Reshaping a nanobody against an AtuA-like protein

The starting design is a 120-residue nanobody that sits against helices and adjoining loops of its target, an AtuA-like ferredoxin-fold domain-containing protein from Actinomycetes. All structures here are modeled, so every effect on binding is a prediction rather than a measurement.

Target sequence: MTTIDELASVRTGDKGDTLILGVIAHDQAAYDLLDQELSIDRVADHFGLDLQAVRRSDLPTLKSFSFVLSGLLGGGVTGSPNLDGHGKTMSYHLLTLEI

Starting design: QLQLVESGGGLVQAGGSLRLSCTASGRMNTAGWFRQGPGKEREFVARIGYYTGFAYYADSVKGRFTISRDNAKNTLYLQMNSLKSEDTAVYYCAAARFGFTNSESSYGSWGKGTRVTVSS

Here is the predicted structure of the unmutated complex.
Amino acid sequence: MTTIDELASVRTGDKGDTLILGVIAHDQAAYDLLDQELSIDRVADHFGLDLQAVRRSDLPTLKSFSFVLSGLLGGGVTGSPNLDGHGKTMSYHLLTLEI
Amino acid sequence: QLQLVESGGGLVQAGGSLRLSCTASGRMNTAGWFRQGPGKEREFVARIGYYTGFAYYADSVKGRFTISRDNAKNTLYLQMNSLKSEDTAVYYCAAARFGFTNSESSYGSWGKGTRVTVSS
């Protein structure tokens, strides 16, 4: 049993109510395992989201994935000028996911 | 907003077993159980995913409690075995809204709770 933290680093970005998580695998073996195990189903369940709110893009030359989590940050951009704290909190939560 | 109704609470002797149920008025995504013991803060017990069915447990209940769900019936279960006096609490069913699903702030719909009392 392995946590995401052991396999990758996570970077955050946001756009409106949407959280963007970059998952950068430490090496090719970690990338291959994450490719197989870190599905949108798993991410949706981890954050309690509808599946249609989760999108994954693969960046294999960078051993990375980009997750787009729509609506996760709630209230949109007009309600909160600083969403960076929410993004960092959510990236820490992703790192604890066990696969 | 989902309506959640717990059942199955009661008085049970230490070492005994009890099964809790929670019926929802509609589909729950990730769903879980929380509990609040006398004089304590409400704490996470277990959660289970909708898409994967993977379950996660608080350390204090691992190996003794089993969470499960029946998605066709919109029902969540908690099988509690080898009960201890420290398991005495009001148990709450909750359905996730979004966010980190071990945190109660990530749950938007809550039941009223069912009381479990474990006697020595």

Numbering runs sequentially along each chain, not by an antibody scheme. The binder's Thr30, Tyr50, Tyr51 and Thr52 all hydrogen-bond to target Asp45, and its Arg27 forms a salt bridge with target Asp50. Binder residues Phe98 to Thr101 lie along the target's His46, Phe47, Leu72 and His93. Each round alters the parent sequence, meaning the best design so far, and replaced residues are always the binder's.

The first round puts tyrosine in place of Gly49, which is expected to hurt binding greatly. The glycine only grazes target Asp45, and the variant has no reliable modeled placement. There may be no room for a ring here.

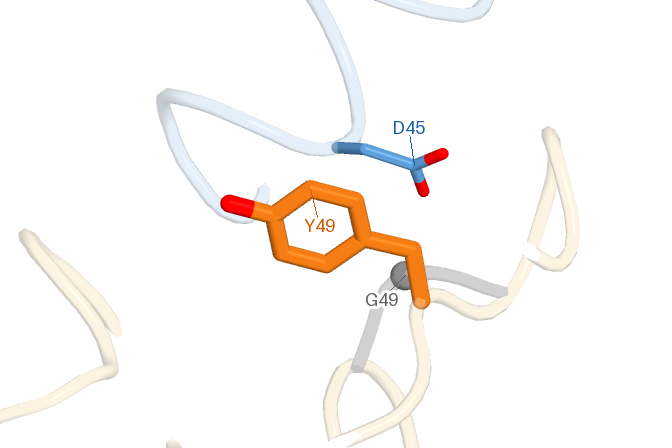
Tyrosine in place of Gly49 near target Asp45, with the old residue gray, the new one orange and the target blue. In every panel, a dashed line is a polar contact in that particular model; only those that persist from model to model count as bonds in the text.

Round two combines glutamate in place of Tyr50 with leucine in place of Phe100. Predicted binding is sharply reduced. Tyr50 bonds through its backbone to target Asp45, while Phe100 rests on target His46 and His93. The new contacts are uncertain; glutamate may repel Asp45, but neither replacement is tested alone.

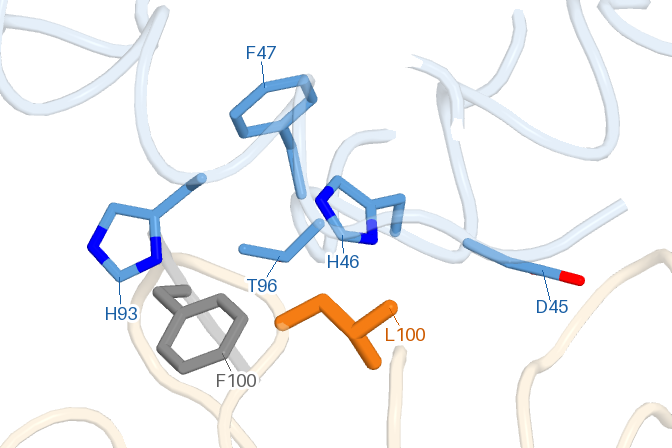
Leucine in place of Phe100, near target His46, Phe47 and His93.

With aspartate in place of Gly49 and arginine in place of Phe98, the next variant is expected to be a much weaker binder. It finds no dependable fit. An acid beside target Asp45 could be responsible, as could a charge where phenylalanine meets the nonpolar target Leu72.

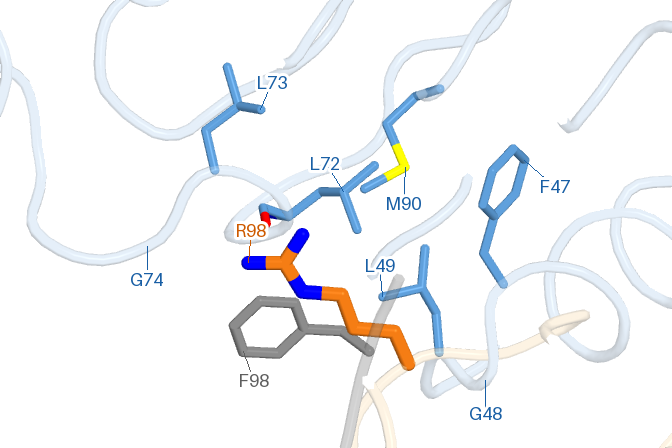
Arginine in place of Phe98, overlaid on the parent's pose near target Phe47, Leu49 and Leu72.

Round four, tyrosine in place of Thr30 and tryptophan in place of Phe100, is predicted to diminish binding severely. Both add bulk, one at a hydrogen bond to the target's Asp45 backbone and the other against its histidines. Crowding is plausible, though the modeled complex is too uncertain to show it.

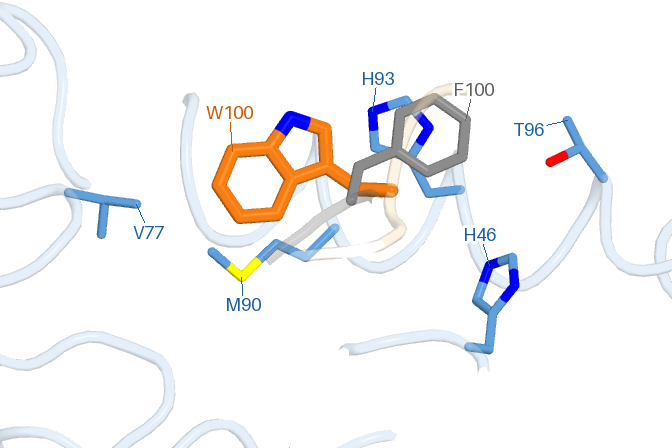
Tryptophan in place of Phe100, near target His46, Met90 and His93.

Round five tries tyrosine in place of Thr30 alone, and predicted binding is again greatly reduced. No convincing arrangement emerges, so this replacement suffices for a large loss. The compact threonine probably fits against the target's Asp45 backbone where a long ring cannot.

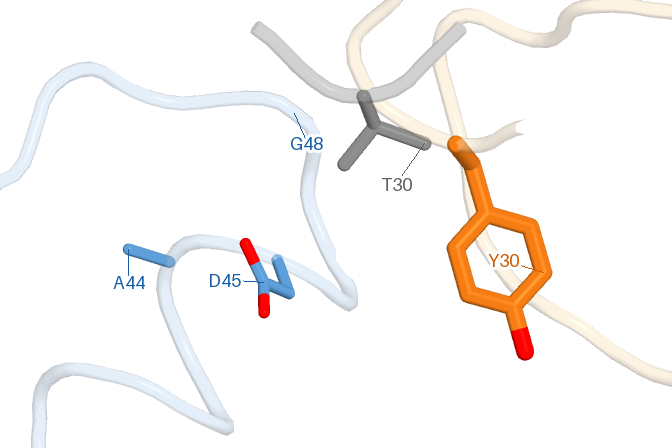
Tyrosine in place of Thr30, beside target Ala44, Asp45 and Gly48.

Next come isoleucine in place of Tyr51 and tyrosine in place of Thr101, together expected to hurt badly. Tyr51 spreads over target Asp41, Ala44, Asp45, Asp50 and Leu51 and hydrogen-bonds to that leucine's backbone. Thr101 bonds to the target's His46 backbone and touches its Phe47. With both patches altered, the binder cannot be placed reliably.

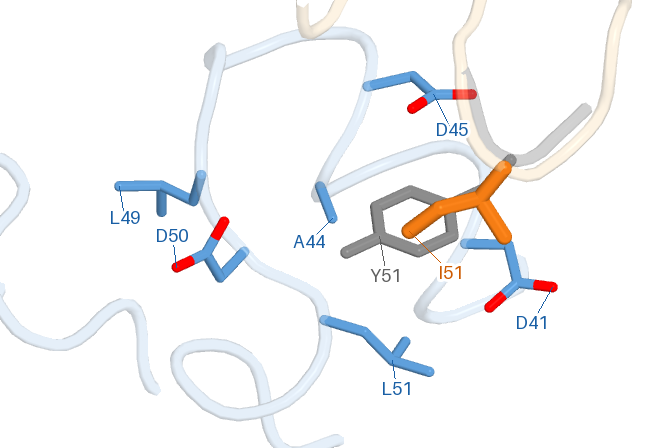
Isoleucine in place of Tyr51, among target Asp41, Ala44, Asp45 and Leu51.

Round seven introduces threonine in place of Ala96 and serine in place of Phe98, and a far weaker binder is expected. Ala96 just brushes target Gly48, whereas Phe98 leans on target Leu72. Serine may give up useful nonpolar surface, but no trustworthy structure separates the two effects.

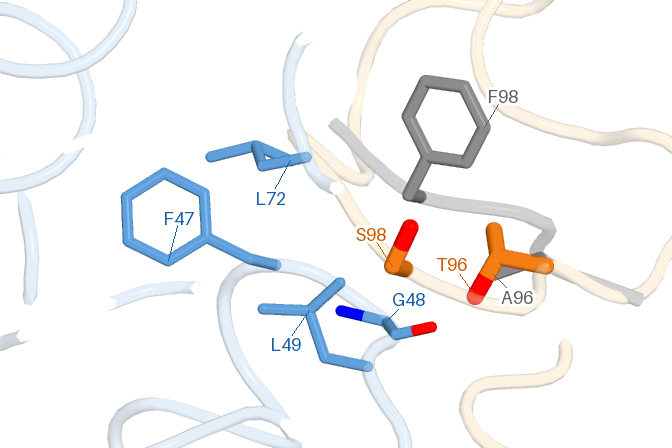
Serine in place of Phe98 and threonine in place of Ala96, overlaid on the parent's pose near target Gly48 and Leu72.

Tyrosine in place of Thr30 returns in round eight, with serine in place of Thr101. The pair is predicted to diminish binding greatly. Both threonines hydrogen-bond to the target backbone, and the variant's contacts are unresolved. Since the tyrosine is damaging alone, this says little about serine.

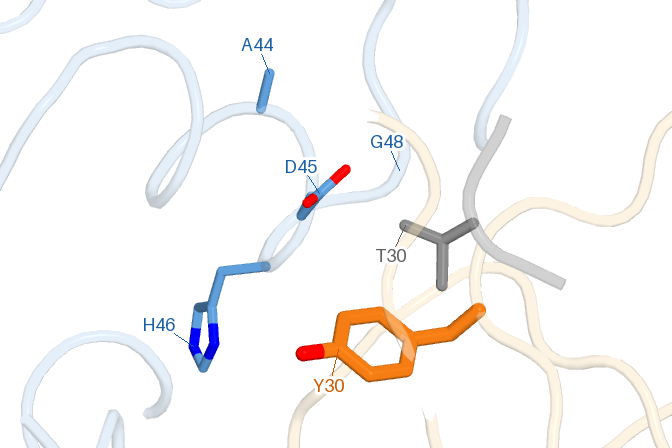
Tyrosine in place of Thr30, near target Asp45, His46 and Gly48.

Round nine puts tryptophan in place of Phe98 and threonine in place of Phe100. Predicted binding is reduced. The tryptophan lies on target Phe47, Met90 and His93 instead of Leu72, and the threonine hydrogen-bonds to target His46. The binder shifts, gaining contacts through Arg27, Asn29 and Tyr56, but its Thr30, Gly99 and Thr101 lose hydrogen bonds to the target backbone. Those losses seem to outweigh the gains.

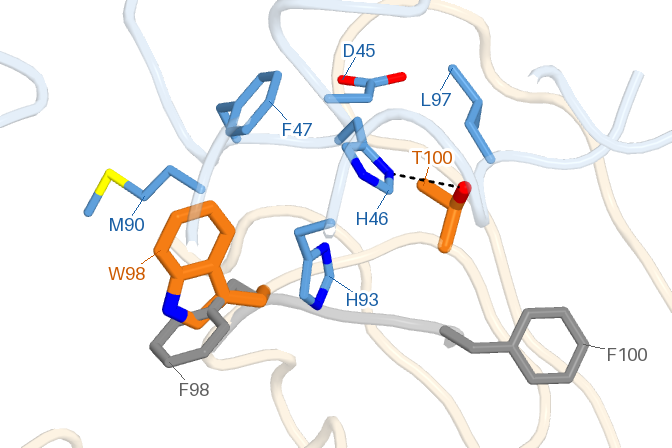
Tryptophan in place of Phe98 and threonine in place of Phe100, near target His46, Met90 and His93, with the parent overlaid on the new pose.

Tryptophan in place of Tyr51, in round ten, is expected to hurt. The larger ring covers the same target residues but bonds to the backbone of target Leu49 instead of Leu51. As the binder moves, its Thr30 and Thr101 lose their bonds to the target backbone, and its Gly99 switches from target Phe47 to His46. Accommodating the ring apparently disturbs the wider interface.

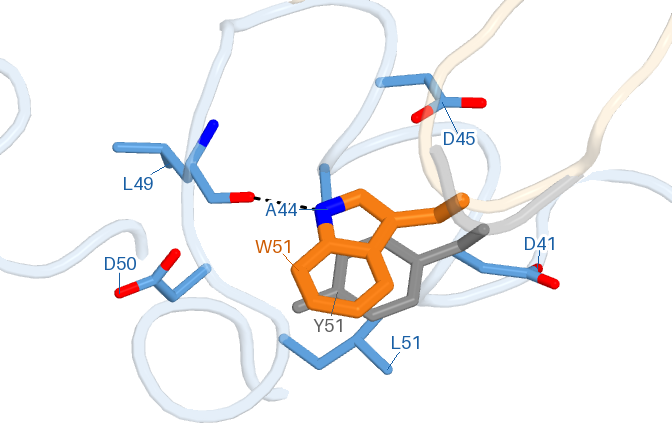
Tryptophan in place of Tyr51, among target Asp45, Leu49 and Leu51.

Round eleven uses proline in place of Arg47 and is expected to give a much weaker binder. The arginine hardly reaches target His46 and the variant has no credible placement, so contacts do not explain the loss. Proline may distort the nanobody's own strand.

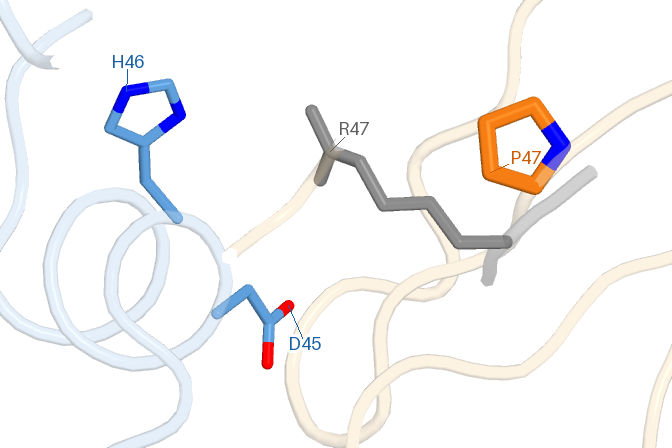
Proline in place of Arg47, near target Asp45 and His46.

Round twelve uses proline in place of Phe100 and is predicted to boost binding. Where phenylalanine rests on target His46 and His93, proline nestles against Met90 and His93. Binder Asn29 now meets target Gly48, while binder Tyr56 reaches target Met1 and bonds to the target's Glu98 backbone. A compact, rigid, nonpolar ring may shape the loop and let its neighbors settle closer. This variant becomes the parent sequence.

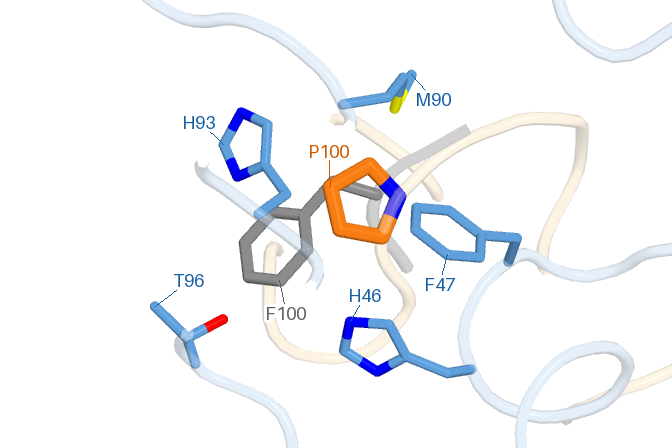
Proline in place of Phe100, near target His46, Met90 and His93.

On this new parent, leucine in place of Tyr51 leaves predicted binding greatly reduced. Leucine touches only target Leu97, giving up tyrosine's broad packing and hydrogen bonds. Binder Tyr56 also parts from target Met1, and binder Pro100 from target Met90. Nonpolar character alone seems insufficient here.

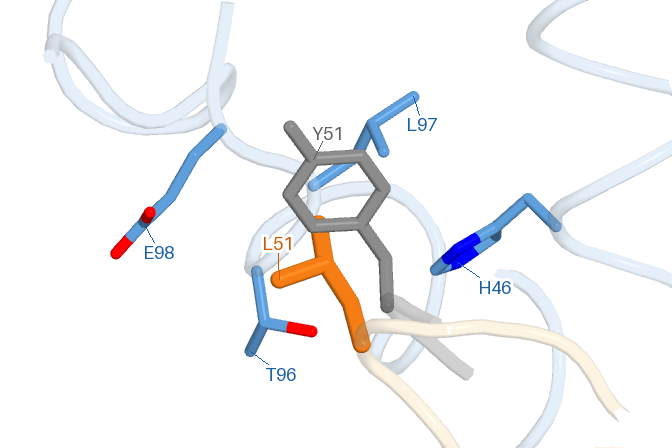
Leucine in place of Tyr51, near target Thr96, Leu97 and Glu98, with the parent overlaid on the new pose.

In round fourteen, glutamate in place of Pro100 is expected to hurt severely. The residue leaves target Met90 and His93 for Asp45 and His46, bringing its negative charge close to the aspartate's. The binder shifts, and its Thr30 and Tyr56 lose hydrogen bonds. Repulsion and lost nonpolar packing probably both contribute.

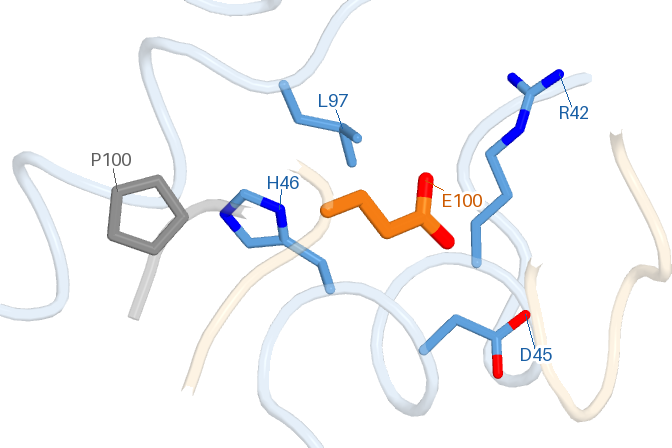
Glutamate in place of Pro100, near target Arg42, Asp45 and His46, with the parent overlaid on the new pose.

Lysine in place of Gly49 follows and is predicted to diminish binding greatly. Although its charge could complement nearby target Asp45, no dependable complex results. Aromatic, acidic and basic replacements all fare poorly here, suggesting a need for glycine's small size or backbone freedom.

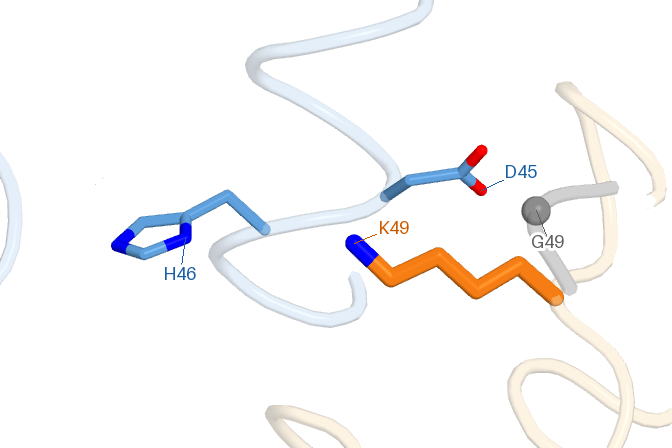
Lysine in place of Gly49, near target Asp45 and His46.

Round sixteen pairs serine in place of Tyr51 with threonine in place of Asn102. This is expected to be a far weaker binder. Serine removes the broadly packed ring, and threonine may lose asparagine's hydrogen bond to target Thr96. The variant's placement is uncertain, as is each replacement's share of the loss.

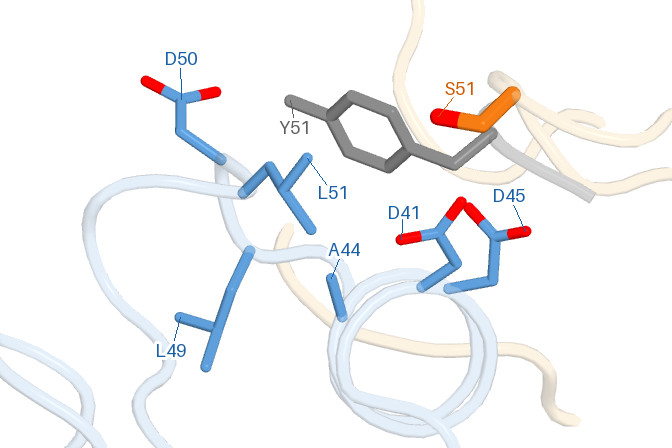
Serine in place of Tyr51, overlaid on the parent's pose near target Asp41, Asp45 and Leu51.

With aspartate in place of Tyr50 and alanine in place of Pro100, predicted binding is sharply reduced in round seventeen. No reliable contacts can be read. Another acid near target Asp45 may be unwelcome, and alanine offers less rigidity and less surface for target Met90 and His93.

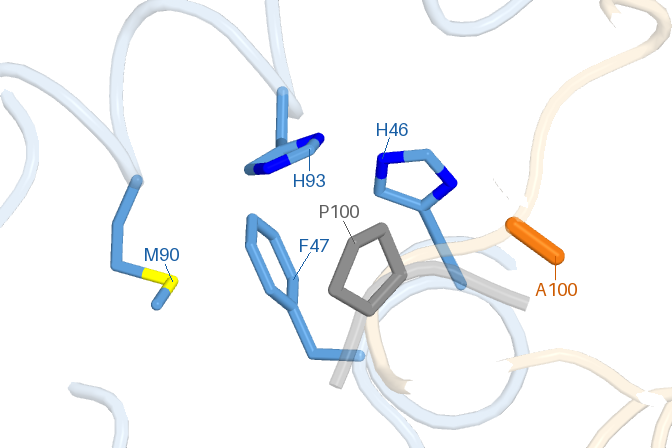
Alanine in place of Pro100, near target His46, Met90 and His93.

Round eighteen combines histidine in place of Asn29 with isoleucine in place of Phe98, and predicted binding is improved. Asparagine touches target Gly48 and bonds to its backbone; histidine covers both Gly48 and Leu49 and bonds to the latter's backbone. Phe98 in this parent rests on target Leu49, while isoleucine reaches target Leu72 as well, plausibly a good match of branched nonpolar side chains. Binder Tyr56 adds a hydrogen bond to target Arg42 and packing on target Glu98, and binder Asn102 meets target His46. Neither replacement can be credited alone, and both are kept.

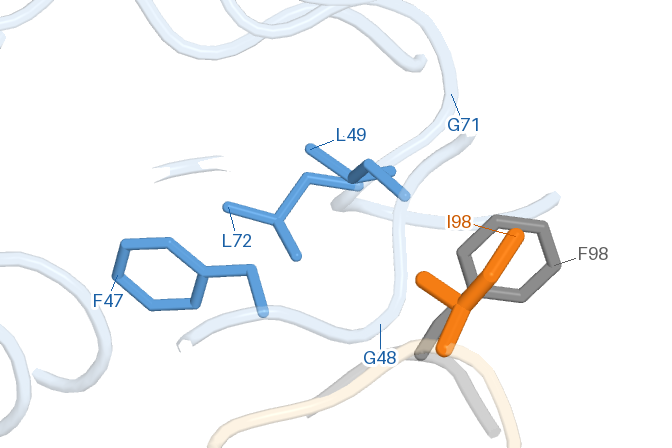
Isoleucine in place of Phe98, near target Phe47, Leu49 and Leu72.

The best design overall carries His29, Ile98 and Pro100, and is expected to be a much stronger binder than the starting design.

Final design: QLQLVESGGGLVQAGGSLRLSCTASGRMHTAGWFRQGPGKEREFVARIGYYTGFAYYADSVKGRFTISRDNAKNTLYLQMNSLKSEDTAVYYCAAARIGPTNSESSYGSWGKGTRVTVSS

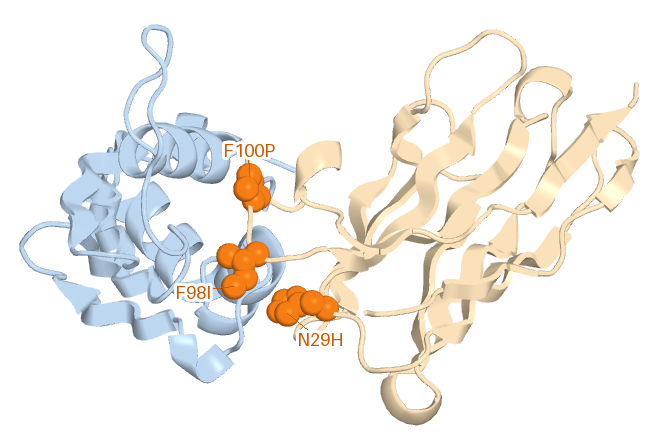
The whole final complex, with the target pale blue, the binder pale orange and side chains that differ from the start as orange spheres.

The predictions favor a binder that surrounds target Asp45 with hydrogen bonds from Thr30, Thr52 and the backbone of Tyr50 and Tyr51. At binder position 51 they prefer tyrosine, with its broad ring and hydroxyl, and at 49, glycine. They favor compact, nonpolar proline at binder position 100 against target Met90 and His93, and the binder pair His29 and Ile98 around target Leu49, with the isoleucine extending to target Leu72. They disfavor acids near target Asp45, a bulky ring at binder position 30, proline at binder position 47, and replacements that pull the binder's Thr30, Gly99 and Thr101 from their partners on the target backbone, even when new contacts appear elsewhere.